The starting design was a 112-residue nanobody set against an ASCH domain-containing protein from Segatella.

Target sequence: MITVEDIQIKVYQLLKEKLKAVKLTGSVGYTRHDFTKEDVIILSKGSEGSSDLCAGSIVVNIHVPDIKRKKKDGSILYDINFPRLMEIRTATIEALNSYYNAEEGYNWVISHLDPATKEQDKDEHFFPVYLEIYIRHNK

Starting nanobody: EVQLVESGGGLVQAGGSLRLSCVASGIITDLDAIAWYRQPPGNERDWVATIWLRKSYYADSVKGRFTVSRDNAKNTLYLQMNSLEPEDTATYYCWDFLRKIWGQGTLVTVSS

The two are predicted to dock like this:
């Protein structure tokens, strides 16, 4: 029986392939090692937020370092790199939109979008992309 | 098809203000990420501001001076530009990130 964890591997494979042209400074993966890099991180929420048909959810977080800017008074400001975040996000949405696997009996949809969020303890912002996972039993 | 048309550009003295408008010909919603870019004479287009999902984002060079807003009932994005400097002289463009379309631009000239 296919699991949300098995489907998470497929999400990883699709993103690894489809985001090659974006040329992340970091990687597509499950954990982060260098918070100064661009990373696309895949998290499973399991059955949390499940419904009668929804087997679980996967969150894809797009992390992009802030742009360091020097203010006129000499202090440093860390601004969102919104164009880069949107470039990676657009490619991620295109890679993941409307996926269906008839053979293994599952699909996902992008359920909603949230705005970019500042990491409190890091000089970066991230976009979350939420996938709702549906698993069909053939019997 | 969505088309974007900018207006409100003109000549203004340093320290002055202008309000630019970007009118969409089709329906746009808070789900659409729409941005202002500017192209100074002889230079590349630079990102200025974005509004998406009721949240606004700004380039450091304009933060505190410019305000982006959206009126969904009018399919219009606004850029309020205050405390204008000669370095703000540029052609200002709208950009729709999802549809990958540009407007035609509106020229802003800031004299000293």
């Amino acid at each position: 029986m296919i699991t949300v964890e098995d489907i998470q591997i497929k999400v990883y494979q699709l993103l690894k392939e489809k985001l090659k042209a974006v040329k992340l400074t970091g990687s597509v993966g499950y954990t982060r090692h260098d918070f100064t890099k661009e990373d696309v991180i895949i998290l499973s929420k399991g059955s949390e937020g499940s419904s009668d048909l929804c087997a679980g959810s996967i969150v894809v977080n797009i992390h992009v370092p802030d742009i360091k800017r020097k203010k006129k008074d000499g202090s440093i400001l860390y601004d969102i790199n919104f164009p880069r975040l949107m470039e990676i996000r657009t490619a991620t949405i295109e890679a993941l939109n409307s996926y269906y696997n008839a053979e293994e009996g599952y699909n996902w949809v992008i359920s909603h979008l949230d705005p970019a969020t500042k990491e409190q303890d890091k000089d970066e912002h991230f976009f979350p992309v939420y996938l709702e996972i549906y698993i069909r039993h053939n019997k | 098809e969505v088309q974007l048309v900018e207006s409100g550009g003109g000549l203004v003295q340093a320290g002055g203000s202008l309000r630019l408008s970007c009118v969409a010909s089709g329906i746009i919603t808070d789900l659409d990420a729409i941005a202002w870019y500017r192209q100074p004479p002889g230079n590349e287009r630079d990102w200025v501001a974005t509004i998406w999902l009721r949240k606004s984002y700004y380039a450091d060079s304009v933060k505190g001076r410019f305000t982006v807003s959206r009126d969904n009932a009018k399919n219009t994005l606004y850029l309020q530009m205050n405390s204008l400097e000669p370095e703000d002289t540029a052609t200002y463009y709208c950009w729709d990130f999802l549809r990958k379309i540009w407007g035609q631009g509106t020229l802003v000239t800031v004299s000293s």

Residues are numbered sequentially along each chain, not by an antibody scheme. Every structure and effect described here was computed, and no binding was measured.

The nanobody covered a target helix and its neighbouring loops. Binder residues W47 (framework), T50 (CDR2) and F97 (CDR3) gathered around the target's helical F82, while A33 (CDR1) met the target's M86. From CDR2, W52, L53, K55 and Y57 lined the target loop running from L113 to A116. The binder's K63 and K100 formed salt bridges with the target's D79 and E94, respectively. Each trial mutated the incumbent, the best design up to that point, and was compared with it.

## Trial 1: A33M, K55S, Y57I

Together, A33M, K55S and Y57I were predicted to impair binding. The binder's A33 had touched the target's M86, and both K55 and Y57 had hydrogen-bonded to the backbone of target A116. The variant could not be placed reliably, so its new contacts were unknown and no single mutation could be blamed.

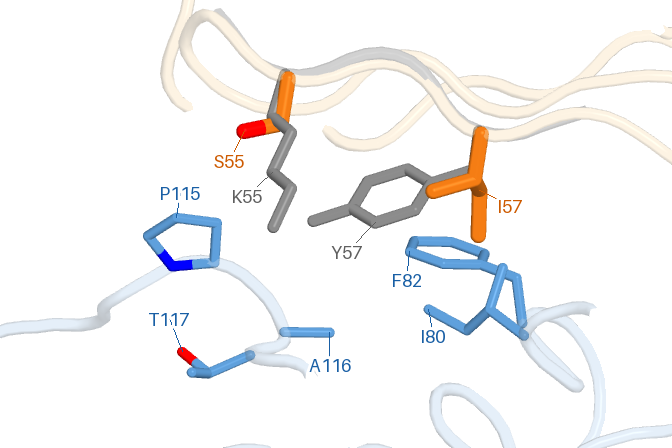
Y57I and K55S laid onto the earlier pose near target I80, F82, P115 and A116, with old side chains gray, new ones orange and target residues blue. Here and below, any dashes link polar atoms that lie close in one sampled model; the description keeps to bonds found in a majority of the models.

## Trial 2: Y57W, F97H, L98V

With Y57W, F97H and L98V, predicted binding was weaker. Binder Y57 and F97 had both rested against the target's F82, whereas L98 had no lasting contact. Disturbing both aromatic neighbours of F82 may have been costly, but no dependable pose emerged to show it.

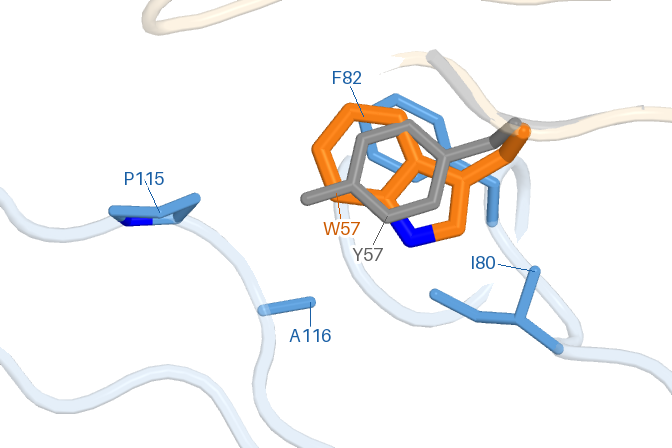
Y57W laid onto the earlier pose, beside target I80, F82, P115 and A116.

## Trial 3: Y58M

Y58M left predicted binding essentially unchanged. This CDR2 tyrosine had only grazed the target's D79, and methionine found no regular partner, suggesting that the ring contributed little. The binder's W52 also lost contact with target D114.

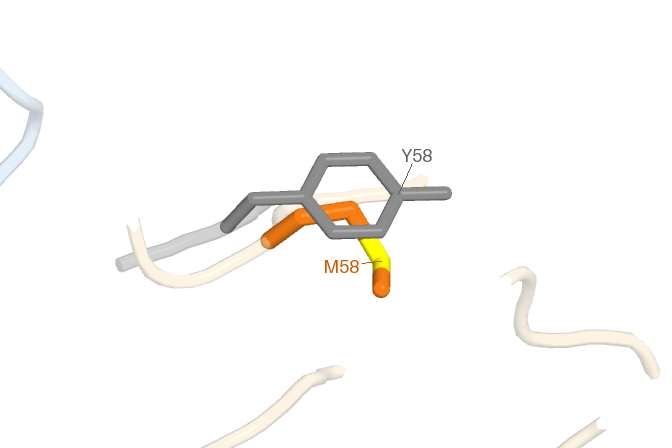
Y58M, with no target residue close enough to be drawn.

## Trial 4: A59V

A59V was predicted to stabilize the complex. In CDR2, alanine had brushed the target's D79, and valine brushed both D79 and R69. Elsewhere, binder W47 gained contact with target I80, binder D60 stopped pressing against D79, and the K63 and K100 salt bridges disappeared. The larger side chain may have shifted the nanobody toward better hydrophobic contact. This variant became the incumbent.

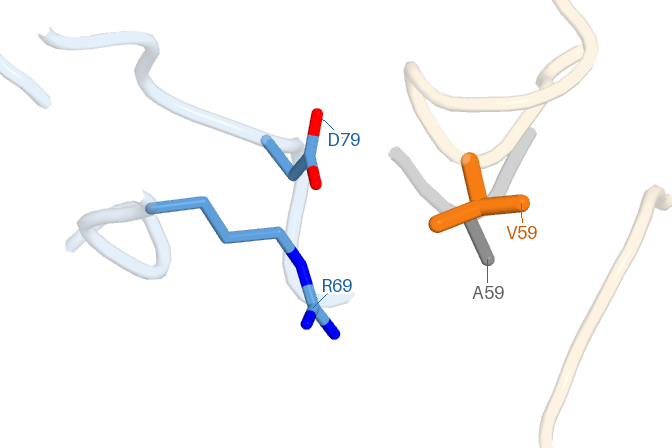
A59V beside target R69 and D79.

## Trial 5: L31S

Predicted binding held about level with L31S. The CDR1 leucine had only skimmed the target's L113, which probably explains why a small polar replacement with no steady partner was tolerated. Binder A33 also lost touch with target M86.

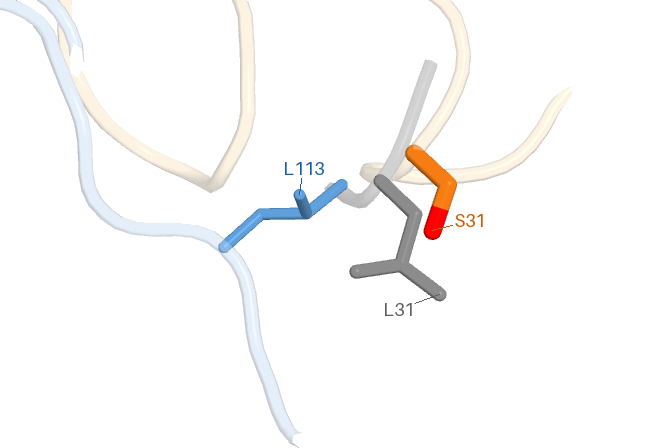
L31S near target L113.

## Trial 6: T50I, L53M, Y58F

T50I, L53M and Y58F produced a much poorer predicted binder. Of these CDR2 residues, T50 had met the target's F82, L53 had covered L113, D114 and P115, and Y58 had grazed I80. All the replacements were hydrophobic, so a poor fit of shapes was plausible, but the uncertain pose left the cause open.

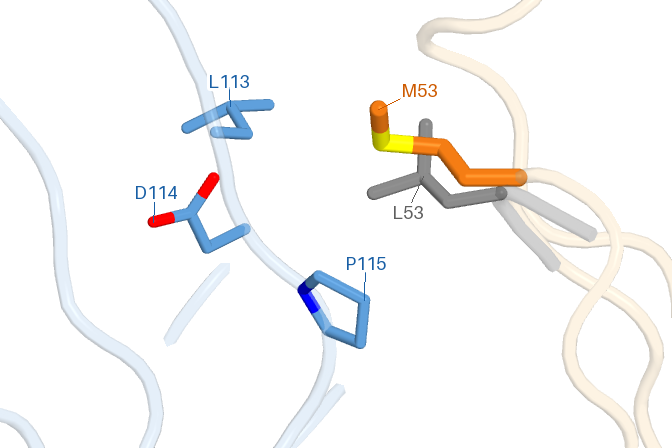
L53M beside target L113, D114 and P115.

## Trial 7: Y57I

Y57I alone was predicted to diminish binding sharply. The binder's tyrosine had lain against target I80, F82 and A116 while hydrogen-bonding to the A116 backbone. No trustworthy pose was found for isoleucine, which is hydrophobic but offers neither a flat ring nor a hydroxyl. This mutation could have been enough to explain trial 1.

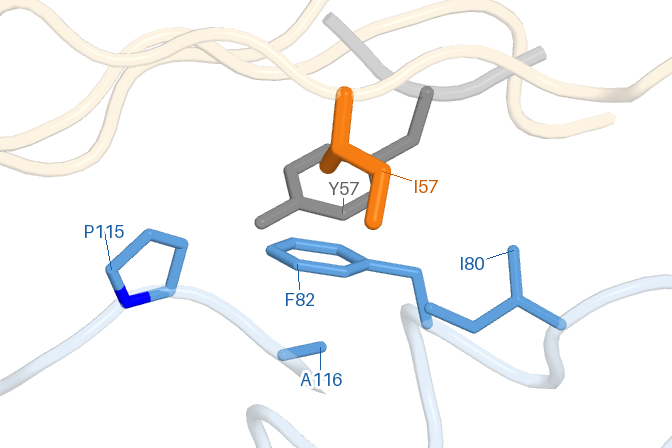
Y57I among target I80, F82, P115 and A116.

## Trial 8: L53G

L53G was predicted to destabilize the complex. The binder's leucine had covered target L113, D114 and P115, and glycine kept none of these contacts. Binder A33 lost target M86, and binder K55 lost its hydrogen bond to A116. Removing the side chain probably left CDR2 less well seated and more flexible.

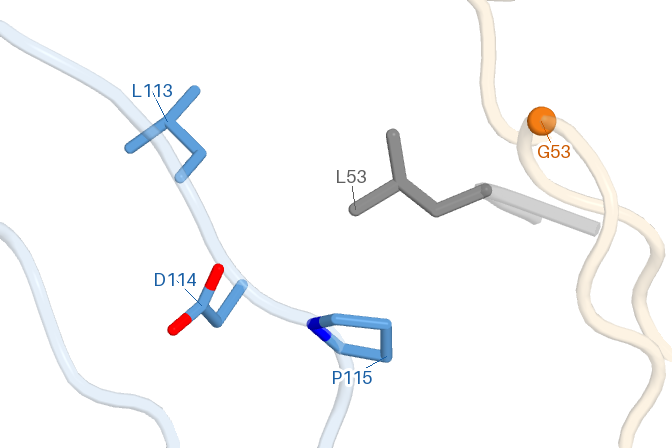
L53G beside target L113, D114 and P115.

## Trial 9: V59R

V59R made no appreciable difference to predicted binding. Valine's light contacts with the target's R69 and D79 gave way to an arginine near R69, a like charge. Any repulsion appeared mild, perhaps because the position lay at the rim. The incumbent kept valine.

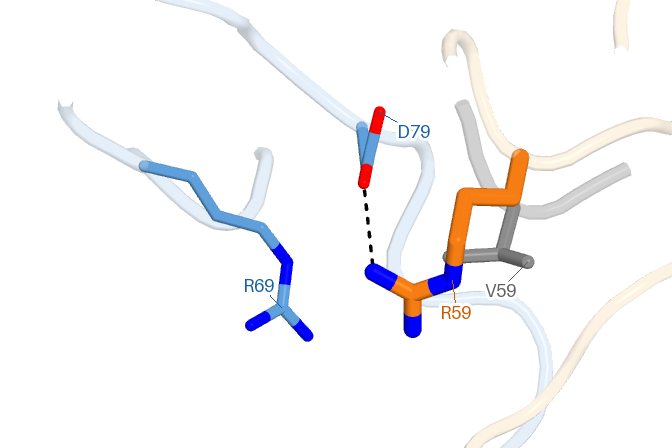
V59R near target R69 and D79.

## Trial 10: A33F

Predicted binding was far weaker with A33F. The binder's alanine already reached the target's M86 with only a methyl group, so a phenyl ring probably had no room against the helix. The variant gave no reliable pose in which to check this.

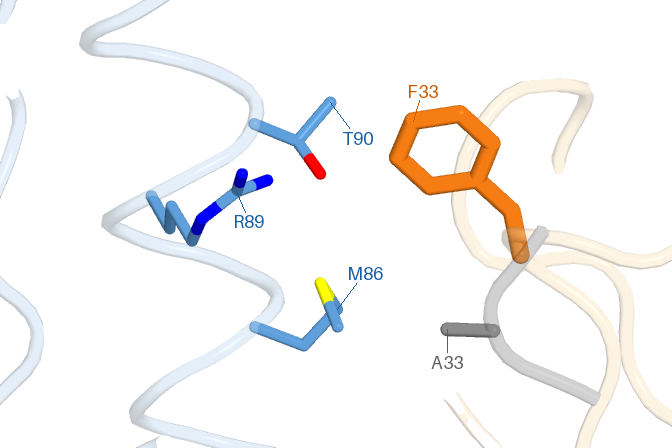
A33F facing target M86, R89 and T90.

## Trial 11: W52Y

W52Y was predicted to boost binding. The binder's tryptophan had touched target R89, D114, P115 and F127. Tyrosine kept R89 and F127, gave up the two loop residues, reached F82 and formed a hydrogen bond to R89. Its hydroxyl can accept a hydrogen bond from arginine, which plausibly explained the gain. The mutation entered the incumbent.

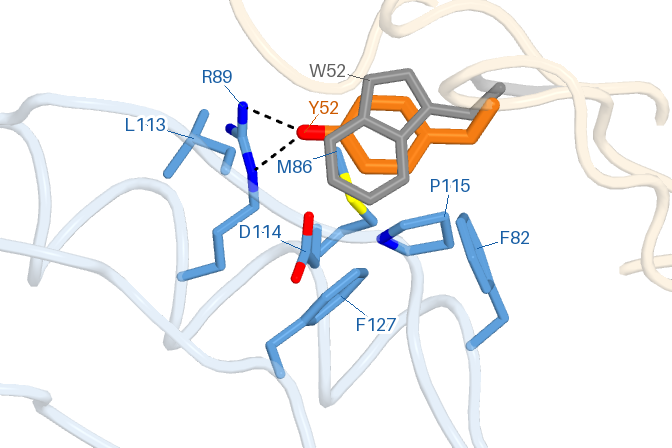
W52Y among target F82, R89, D114, P115 and F127.

## Trial 12: K55N, Y57R, F97Y

Combining K55N, Y57R and F97Y was predicted to impair binding severely. The original binder residues had engaged the target's P115 and A116 on the loop and F82, P83 and M86 on the helix. No convincing pose remained. Losing Y57 was a likely contributor, given trial 7, though its effect was not isolated here.

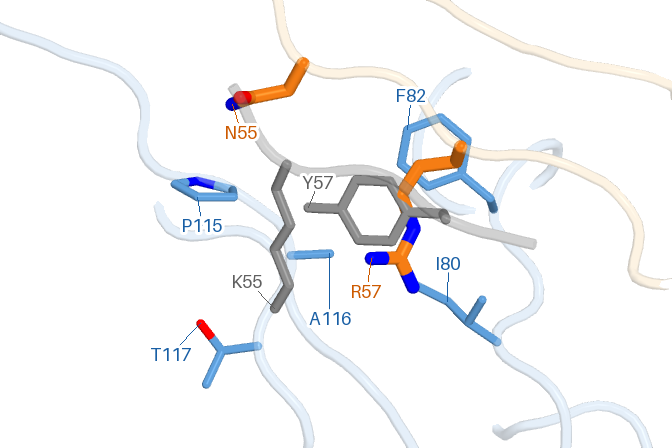
Y57R and K55N near target I80, F82, P115 and A116.

## Trial 13: A33S, Y58R, F97Y

The variant carrying A33S, Y58R and F97Y was a poorer predicted binder. Binder S33 lost the target's M86, R58 lost a faint contact with I80, and Y97 kept P83 and M86 but lost F82. Binder Y52 gained target P115. Adding hydroxyls beside a nonpolar helix face may have hurt, but the mutations' separate effects were unknown.

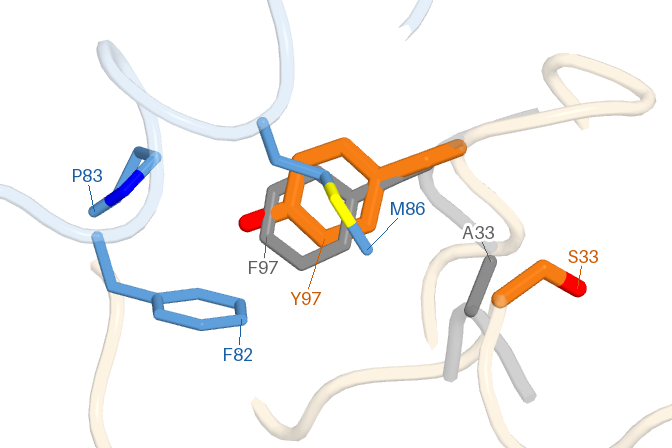
F97Y and A33S against target F82, P83 and M86.

## Trial 14: Y57N

Y57N was predicted to destabilize the complex greatly. Asparagine still touched the target's I80 and F82 but lost A116, including the backbone hydrogen bond, and binder Y52 slipped off F82. Taken with trial 7, this suggested that the position needed tyrosine's combination of ring and far-reaching hydroxyl.

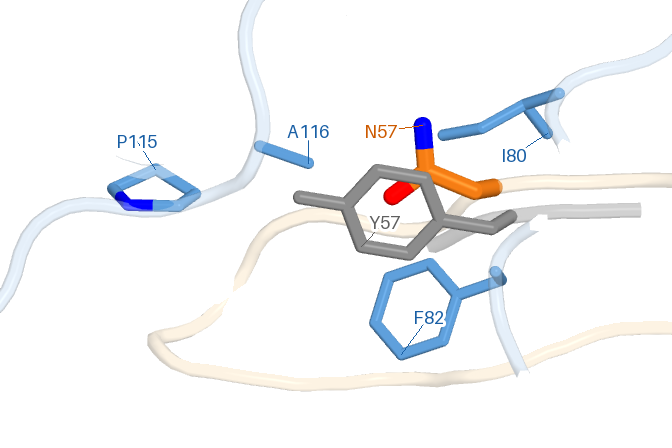
Y57N among target I80, F82, P115 and A116.

## Trial 15: A33L, L53I, Y57W

A33L, L53I and Y57W together made predicted binding much weaker. They altered the binder residues facing the target's M86, its L113 to P115 stretch, and I80, F82 and A116, and the resulting pose was too uncertain to interpret. Crowding at position 33 and loss of the Y57 hydroxyl were both plausible causes.

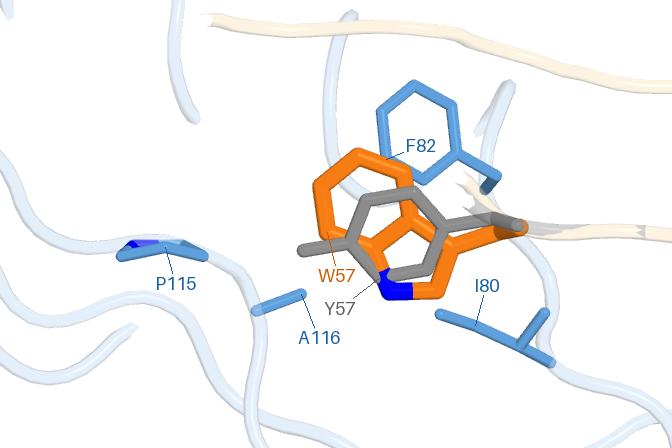
Y57W laid onto the earlier pose, near target I80, F82, P115 and A116.

## Trial 16: I34L, K55V, L98N

Predicted binding was stronger with I34L, K55V and L98N. Binder V55 kept lysine's contact with target P115 without the hydrogen bond to A116. Position 34 in CDR1 had no steady target contact before or after, and N98 in CDR3 dropped a slight one with T90. Binder Y52 exchanged target F82 for P115. Valine may have suited the nonpolar proline ring, but no mutation could be credited alone. All three were carried forward.

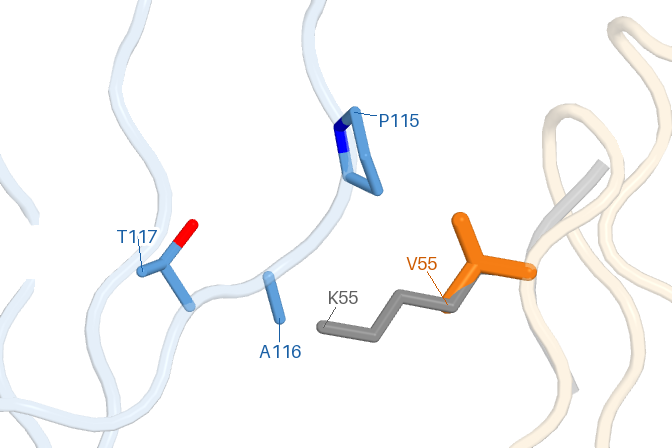
K55V beside target P115, A116 and T117.

## Trial 17: Y52P

Y52P gave a far poorer predicted binder. Tyrosine had hydrogen-bonded to the target's R89 and lain against R89, P115 and F127. Proline lacks its reach and hydroxyl and may also have distorted CDR2, although the variant could not be positioned with confidence.

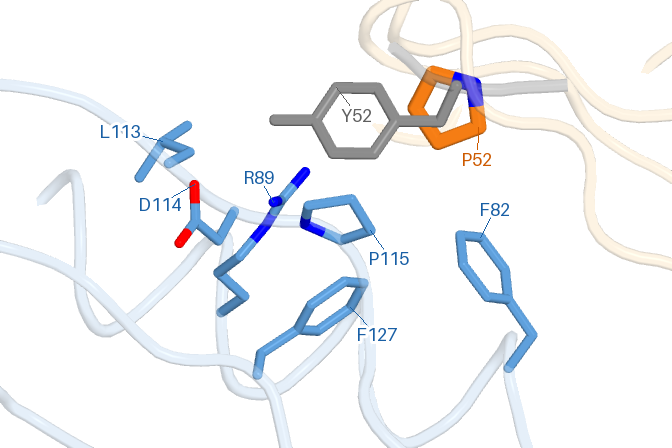
Y52P near target R89, P115 and F127.

## The resulting design

The best design overall came from trial 16 and carried I34L, W52Y, K55V, A59V and L98N. Its predicted binding was far stronger than that of the starting design, and its interface was modelled with confidence.

Final nanobody: EVQLVESGGGLVQAGGSLRLSCVASGIITDLDALAWYRQPPGNERDWVATIYLRVSYYVDSVKGRFTVSRDNAKNTLYLQMNSLEPEDTATYYCWDFNRKIWGQGTLVTVSS

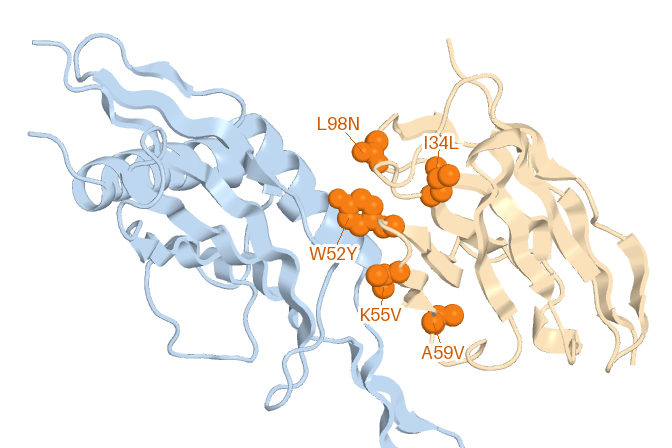
The whole final complex, with the target pale blue, the binder pale orange and side chains that differ from the start as orange spheres.

The predictions favored nonpolar cover for the target's I80, F82, P83 and M86, supplied by binder W47, T50, Y57 and F97, with a small alanine at 33. W47 was never varied, and T50 and F97 changed only alongside other mutations, so their roles were inferred mainly from contacts.

The clearest preferences were for tyrosine at binder position 57, bridging the target's F82 and the A116 backbone, and at 52, hydrogen-bonding to target R89 beside F127. Hydrophobic L53 and V55 suited the target's P115. At the rim, valine or arginine at 59 did about equally well, positions 31 and 58 tolerated the single mutations tried, and the starting salt bridges appeared dispensable. The predictions argued against bulk at 33, glycine at 53, proline at 52 and any of the tested replacements for Y57.